The binder lies across a mixed surface of GlcG protein, where oily helical side chains sit beside acidic and basic ones, with strands and loops rich in proline and glycine along the edge. The binder is a minibinder of 80 residues. No lab measurement stands behind what follows: the structures are computed, and each effect is called from a structure prediction model's own score for the interface.

Target, GlcG protein: MQTTLNLGEAEARLAIDACVHALKTRGKAGVVAVGDSHGELLALWRTDGCALPPIVIAQNKVYTAARVRGPSGDLGRAAQIDGSDVHYHGDARYVGWDGGAPVIYNGQCIGAVAVSGLSGVEDLEIAHIGITAILNSLDA

Starting binder: MEEKKKKAKEVVEEFEEFRKKLGKKPKSSKKASKEAKKQAKKLKEVGFDEEQLMIVFGLGLSIFFHPEAIEHLKRYLERL

A model of the two together, with the target as the first chain:
Amino acid sequence: MQTTLNLGEAEARLAIDACVHALKTRGKAGVVAVGDSHGELLALWRTDGCALPPIVIAQNKVYTAARVRGPSGDLGRAAQIDGSDVHYHGDARYVGWDGGAPVIYNGQCIGAVAVSGLSGVEDLEIAHIGITAILNSLDA
Amino acid sequence: MEEKKKKAKEVVEEFEEFRKKLGKKPKSSKKASKEAKKQAKKLKEVGFDEEQLMIVFGLGLSIFFHPEAIEHLKRYLERL
């Protein structure tokens, strides 16, 4: 018998709010996704003005980051180095683009946050704003 | 501006040194979190705003679990 610690809807709302605020402060449009420790979706938010592909891409970034317990873009870079392919996992939900990262609490992956719609560098920066908001709420 | 860049370089170096001392098997994310908060506070002293500090904390903490993430932190700090 095993138990897992997971983000709940309250933590997902905190991350969504922090990431969306950062998008608006930057005058940008994007999609924010939050998932549990399995990478299954807890929340998805699309700002007005965002293109359509980020909707699925943000979810796939969350899925990837939670499953591999690492930044989604690092999986893609590792595949390029090895001459392999992210889709060798046999799962179409994997993506190798930057913008998703796991939420690590007490050494455990308890979920993931991702952004899509900007550059991969900016997506990841904003995702970490959401992750930090979650971690700050848990240290209270 | 010059003080911010200098402090940012010091923060990156100190993150790398602390990560090396912890090795590849961080048993205590509490120590990693404390170090990330400590480094973020140093940047607050030179005028980083709250959003910037949240980014540094998140990227900095990720280095302890994914050492390749140091490049994300370096790139962020260089763009400021």

On the target, the helical part of the site includes Arg26, Asp74, Leu124, Glu125, His128, Ile129, Thr132 and Leu135. The strands add Pro102 and Ile104, and the loops add Arg69, Pro71, Gly107 and Asp139. The binder meets this surface mostly with helices 2, 3 and 4. In helix 3, Glu51 forms a salt bridge with the target's Arg26, while Met54, Ile55 and Phe57 cover its oily helical patch. In helix 2, Lys37 pairs with the target's Asp139. Each round below tests substitutions on the running best, which at first is this starting design.

## Round 1: E51K, M54P, A69S and Y76F

Regarding the target, the variant carrying E51K, M54P, A69S and Y76F is predicted to be a worse binder than the running best, which stays unchanged. In the running best, Glu51 pairs with the target's Arg26, and Met54 packs against Ile129, Thr132 and Ala133 while its backbone hydrogen-bonds to Thr132. In helix 4, Tyr76 lies against the target's Glu125, and Ala69 only grazes Asp74. The model gives the variant no dependable placement, so its new contacts cannot be read. A likely contributor is E51K, which puts a positive charge where the target already has one, but the four substitutions are not separated.

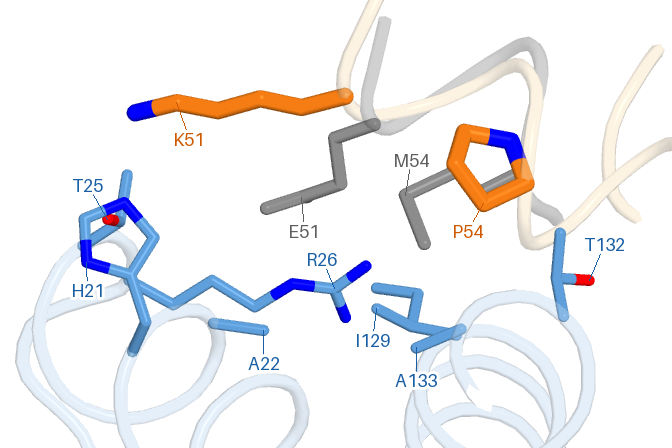
M54P and E51K laid onto the earlier design's pose, with the old side chains gray, the new ones orange and target residues including Arg26, Ile129 and Thr132 blue. Only one of the repeated predictions is pictured each time, with dashes for its possible hydrogen bonds; the text goes by what most predictions agree on, which may be fewer bonds.

## Round 2: E51D and S62R

The E51D and S62R variant of the binder loses affinity, by a wide margin, in the model's prediction, and neither substitution is kept. Glu51 again starts out paired with the target's Arg26 and resting on Ile129. Ser62, farther along helix 3, makes only slight contact with the target's His128. Asp keeps the negative charge but is shorter than Glu, so it may reach Arg26 less well. The larger, charged Arg62 could equally be at fault, and the variant's pose is too uncertain to decide.

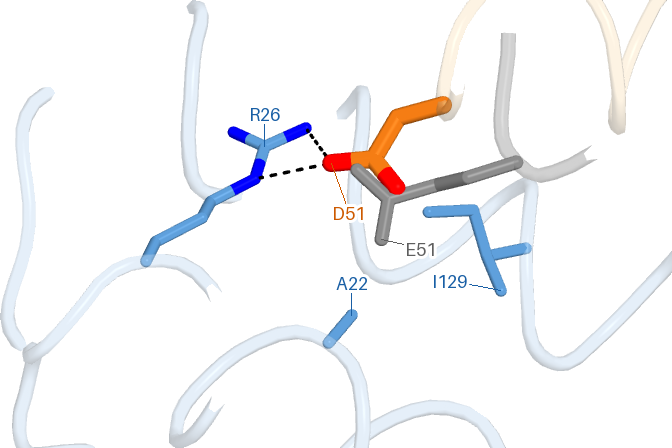
E51D, shown with the target's Ala22, Arg26 and Ile129.

## Round 3: R75F

Carrying R75F, the binder is predicted to form an interaction with the target that is far weaker than that of the running best, so Arg75 stays. This substitution is alone, so the predicted loss belongs to it. Yet Arg75, in helix 4, has only a marginal contact with the target's Val121, and Phe75 has no trustworthy modelled position. The contacts do not explain so large an effect.

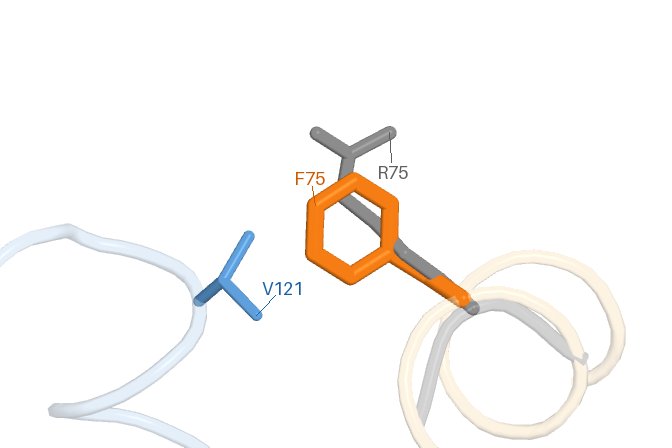
R75F laid onto the earlier design's pose, with the target's Val121.

## Round 4: M54L, F57W, G58S and F65Y

Regarding the target, the variant with M54L, F57W, G58S and F65Y is a much worse binder than the running best, as predicted, and the running best stands. All four positions are in helix 3. Met54 and Phe57 both pack on the target's Thr132, Phe57 also reaches Leu135, and Phe65 covers Ile104 and Gly107. Gly58 has no side chain, and its backbone hydrogen-bonds to the target's His128. Added bulk at 57 and 58 may crowd this close contact, but no single substitution can be blamed, and the new interface is not confidently modelled.

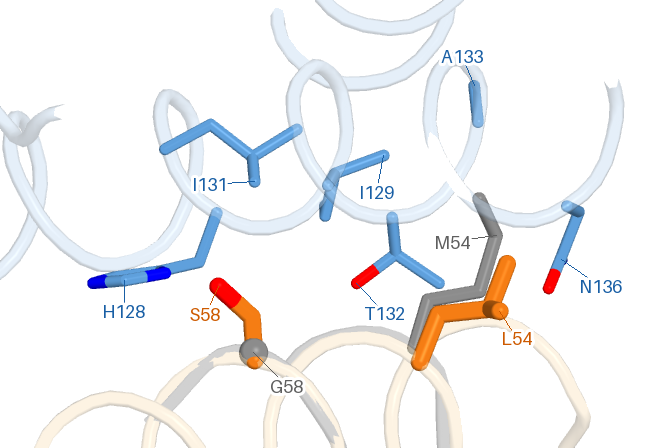
M54L and G58S laid onto the earlier design's pose, with target residues including His128, Ile129 and Thr132.

## Round 5: K37L and L61S

The K37L and L61S variant of the binder is predicted to lose a great deal of affinity, and it is set aside. Lys37, in helix 2, forms a salt bridge with the target's Asp139, and an uncharged Leu cannot replace it. Leu61, in helix 3, lightly touches the target's Leu135, and Ser offers that neighbor a smaller, polar side chain. Losing the charge pair is a plausible cause, though the two changes come together and the variant's contacts remain unresolved.

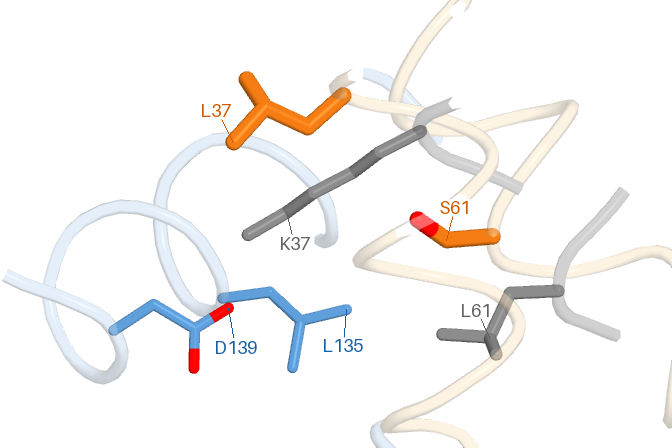
K37L and L61S, with the target's Leu135 and Asp139.

## Round 6: M54E and L59F

Carrying M54E and L59F, the binder forms an interaction with the target that is, by prediction, much weaker than that of the running best, which is retained. Met54 sits over the target's Ile129, Thr132 and Ala133, and Leu59 packs on His128. Glu54 would bring a negative charge to a largely oily patch, which probably suits it poorly. Phe59 is bulkier than Leu, and its share of the loss is unknown, since the model finds no reliable arrangement for the pair.

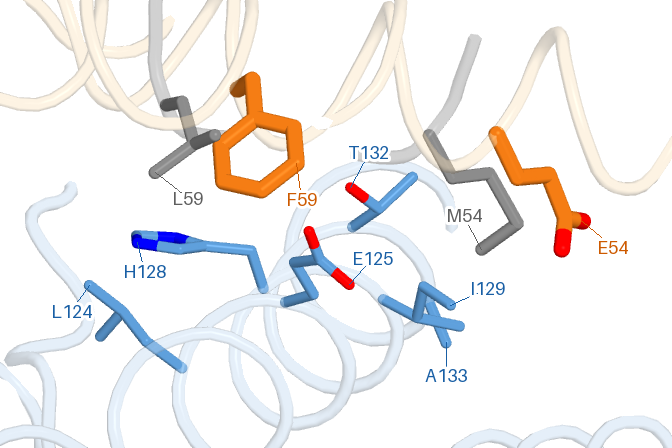
M54E and L59F, with target residues including His128, Ile129 and Thr132.

## Round 7: S33N and E51R

Regarding the target, the S33N and E51R variant is expected to be a far worse binder than the running best, and neither change is carried forward. Ser33, in helix 2, is at the margin of the interface near the target's Asp139. Glu51 is the more engaged residue, with its salt bridge to the target's Arg26. E51R sets Arg against Arg, so repulsion is a reasonable inference, but S33N is not tested separately and the new contacts are unclear.

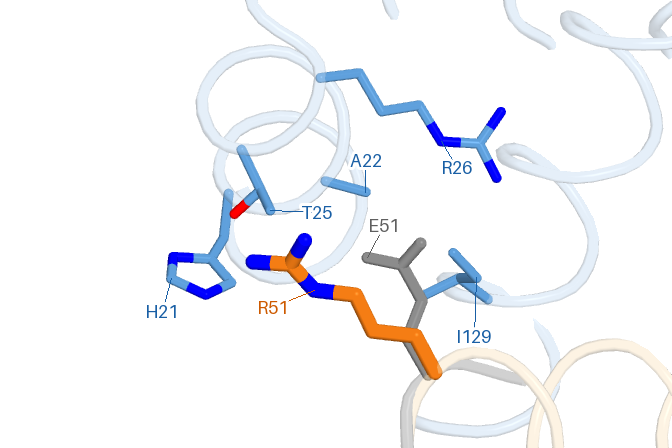
E51R laid onto the earlier design's pose, with target residues including Arg26 and Ile129.

## Round 8: S33E

The S33E variant of the binder keeps its affinity, or very nearly so, according to the prediction. Without a gain, it does not replace the running best, and Ser33 remains. The new Glu33 lies near the target's Asp139, and the binder's Glu68 now also sits near the target's Asp74. Both are pairs of like charge, which would normally be unfavorable. The contacts do not show what offsets them.

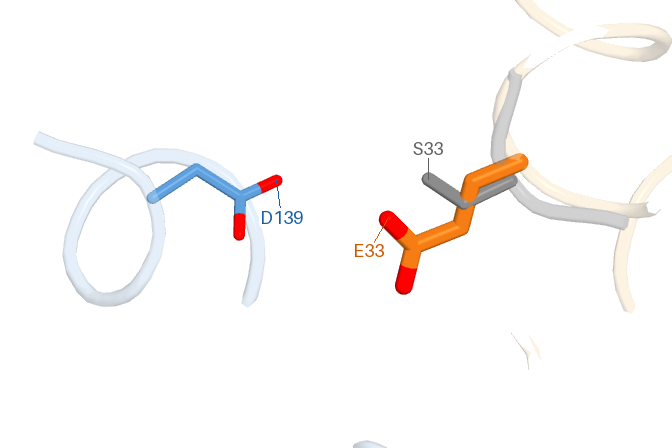
S33E, with the target's Asp139.

## Round 9: L61M

Carrying L61M, the binder forms an interaction with the target that is predicted to be stronger than that of the running best, so Met61 is carried forward. Leu61 only skims the target's Leu135, whereas Met61 packs on it. Met's long, flexible, oily side chain plausibly suits this neighbor. Elsewhere, the backbone of Ser29 gains a hydrogen bond to the target's Asn106 and Ser33 gains one to Asp139, while His66 no longer packs on Gly70.

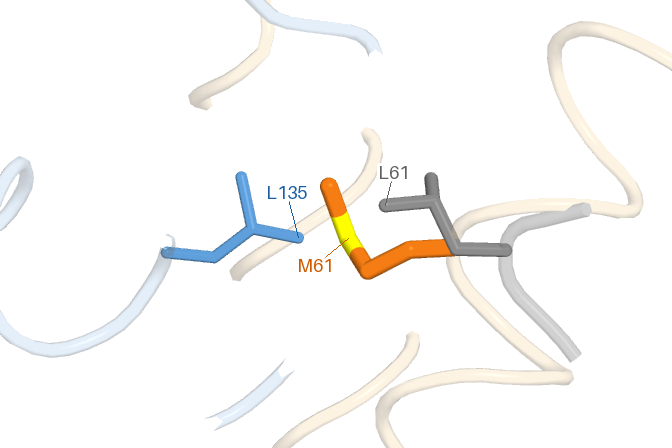
L61M, with the target's Leu135.

## Round 10: S33M and H66Y

Regarding the target, the S33M and H66Y variant is a better binder than the running best, the model predicts, and both substitutions join it. Met33 gives up Ser33's hydrogen bond to the target's Asp139 but packs on Asp139 and Leu135. In the loop after helix 3, His66 gives up a hydrogen bond to the backbone of the target's Arg69, and Tyr66 instead packs on Pro71 and Pro102. An aromatic ring often sits well against proline. Phe65 also gains packing on Arg69 and Gln108. The pair shares the credit.

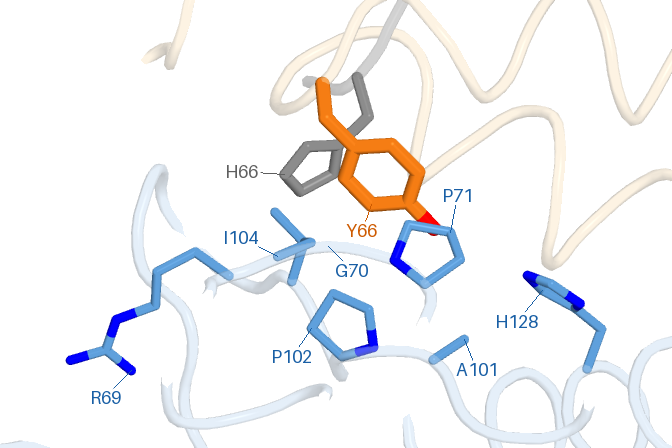
H66Y, with target residues including Arg69, Pro71 and Pro102.

## Round 11: K25E and S62Y

The K25E and S62Y variant of the binder loses affinity in the prediction, and both substitutions are dropped. Residue 25, in a loop, just reaches the target's Gly107 as either Lys or Glu. Tyr62 gains much more than Ser62 had: it packs on the target's Ala101, Pro102 and His128 and hydrogen-bonds to the backbone of Pro102. Meanwhile, Phe65 loses its packing on Arg69 and Gln108, and Pro26 loses a backbone hydrogen bond to Gly107. The new contacts apparently do not repay those losses.

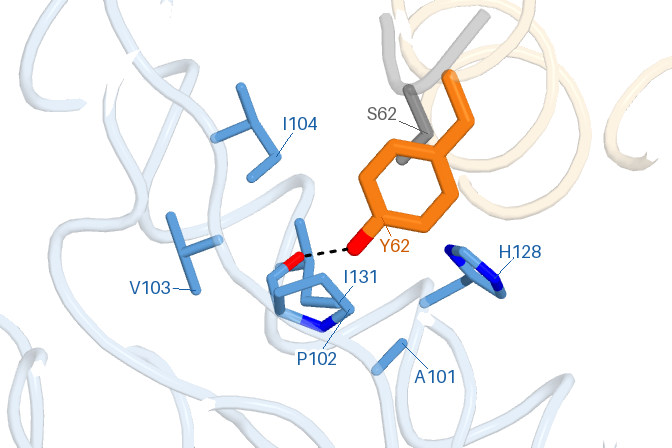
S62Y, with target residues including Ala101, Pro102 and His128.

## Round 12: M61I and H72N

Carrying M61I and H72N, the binder is predicted to form an interaction with the target that is weaker than that of the running best, so Met61 and His72 stay. Ile61 still packs on the target's Leu135. In helix 4, Asn72 still packs on Leu124 but lacks His72's hydrogen bond to Asp74. That missing bond may contribute, as may Phe57's lost packing on Leu135, and the two substitutions cannot be told apart.

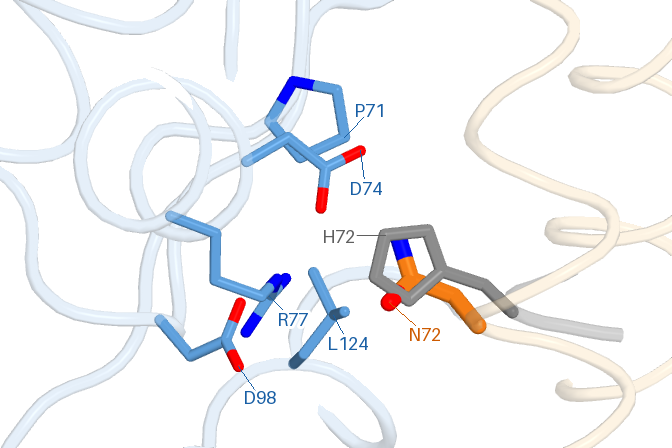
H72N, with target residues including Asp74 and Leu124.

## Round 13: F57Y, F65E, E68Q and H72W

Regarding the target, the variant with F57Y, F65E, E68Q and H72W is predicted to be a better binder than the running best, and all four are carried forward. Tyr57 keeps Phe57's packing on the target's Thr132 and Leu135. Glu65 trades broad packing for a salt bridge with Arg69, while still touching Ile104. Gln68, uncharged where Glu68 was negative, hydrogen-bonds to Asp74. Trp72 gives up a hydrogen bond to Asp74 but packs on Asp98, Val121 and Leu124. Better-matched charge may help, but the gain belongs to the group.

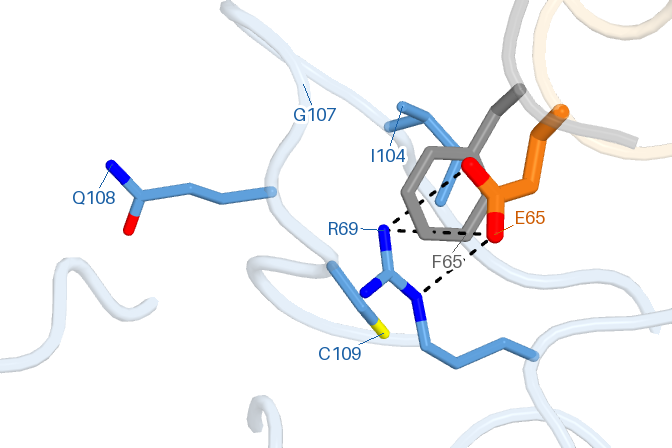
F65E, with target residues including Arg69, Ile104 and Gly107.

## Round 14: S28H, S29V, I55M and W72H

The variant of the binder with S28H, S29V, I55M and W72H loses affinity heavily, as modelled, and the running best is unchanged. Ser29 hydrogen-bonds to the target's Asn106 through both its backbone and its side chain, and Val cannot supply the side-chain bond. Ile55 packs on Glu125 and Ile129, and Trp72 covers Asp98, Val121 and Leu124. Ser28 contributes little. Losing the Ser29 side-chain bond is one possible cause among four, with no confident view of the new contacts.

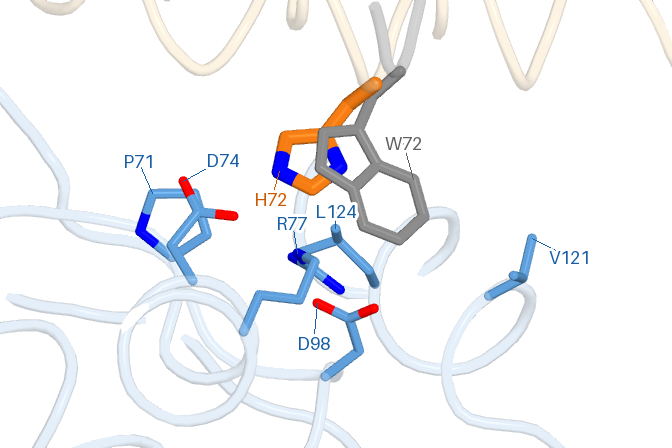
W72H, with target residues including Asp98, Val121 and Leu124.

## Round 15: A40V and R75E

Carrying A40V and R75E, the binder forms a predicted interaction with the target that is stronger than that of the running best, and both substitutions are kept. Residue 40, in helix 2, and residue 75, in helix 4, have no lasting contact with the target before or after the change. The contacts therefore leave the gain unexplained, and nothing separates the two.

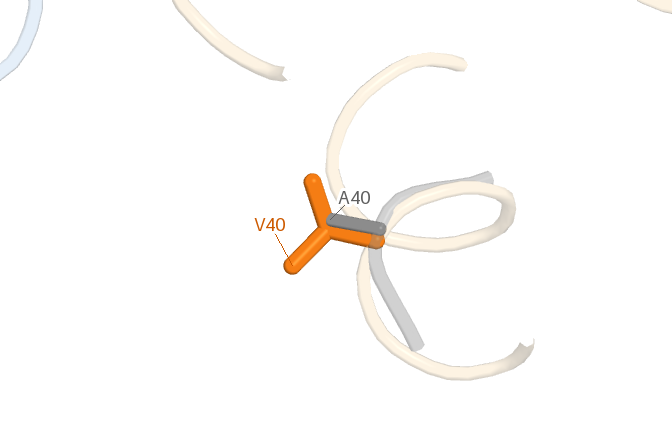
A40V, with no target residue close enough to be drawn.

## Round 16: M54Q and Y76H

Regarding the target, the M54Q and Y76H variant is, by prediction, a worse binder than the running best, which keeps Met54 and Tyr76. Gln54 retains the backbone hydrogen bond to the target's Thr132 and packing on Ile129 and Thr132, but loses Ala133. His76 replaces Tyr76's packing on Glu125 with a hydrogen bond. Polar Gln is probably less at home than Met on this oily patch, although Y76H may share the blame.

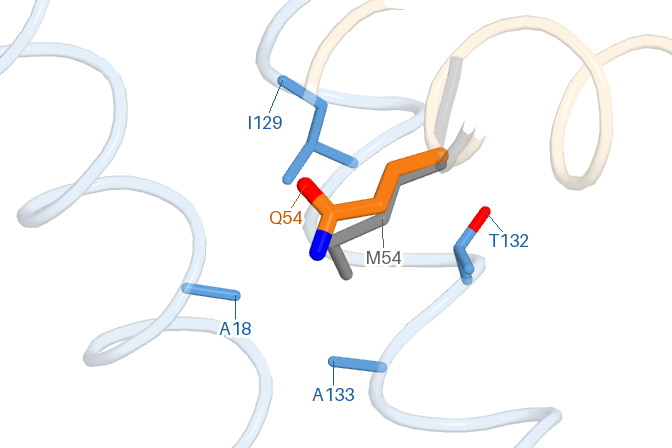
M54Q, with the target's Ala18, Ile129, Thr132 and Ala133.

## What this target wants from a binder

The overall best is the design from round 15, predicted to be far better than the start. It carries S33M, A40V, F57Y, L61M, F65E, H66Y, E68Q, H72W and R75E.

Final binder: MEEKKKKAKEVVEEFEEFRKKLGKKPKSSKKAMKEAKKQVKKLKEVGFDEEQLMIVYGLGMSIFEYPQAIEWLKEYLERL

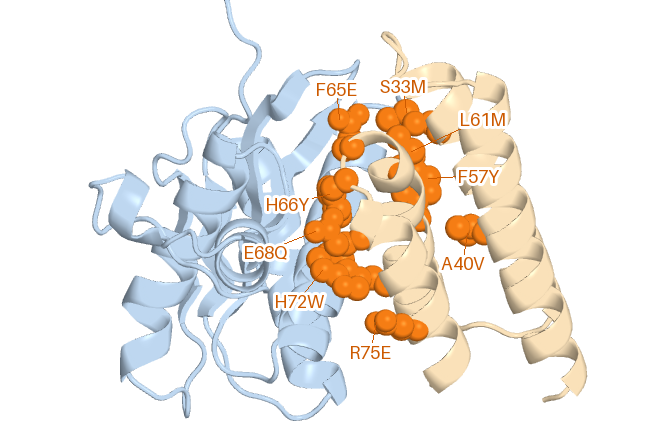
The whole final complex, with the target pale blue, the binder pale orange and the side chains that differ from the start shown as orange spheres.

The predictions favor a long acidic side chain at binder position 51, facing the target's Arg26: Lys, Arg and the shorter Asp all appear in losing variants, though always with other changes. They favor Met at 54, over the target's Ile129 and Thr132, since Pro, Leu, Glu and Gln all come in losing groups. Lys37 is worth keeping opposite Asp139, and Ser29 beside Asn106, with the same reservation.

At 61, Met is the best-supported choice, because its gain over Leu is isolated. An oily Met at 33, an aromatic Tyr at 66 by the prolines and a broad Trp at 72 over Leu124 are favored too, but each arrives in company. So do Tyr57, Glu65 and Gln68, which pair packing with polar or charged contacts.

What to avoid is chiefly a positive charge facing Arg26, and polar or charged replacements for Met54. Extra contacts alone are no guarantee, as Tyr62 shows. Position 75 calls for caution: Phe alone is predicted to be very costly, Glu appears in a winning pair, and the contacts explain neither.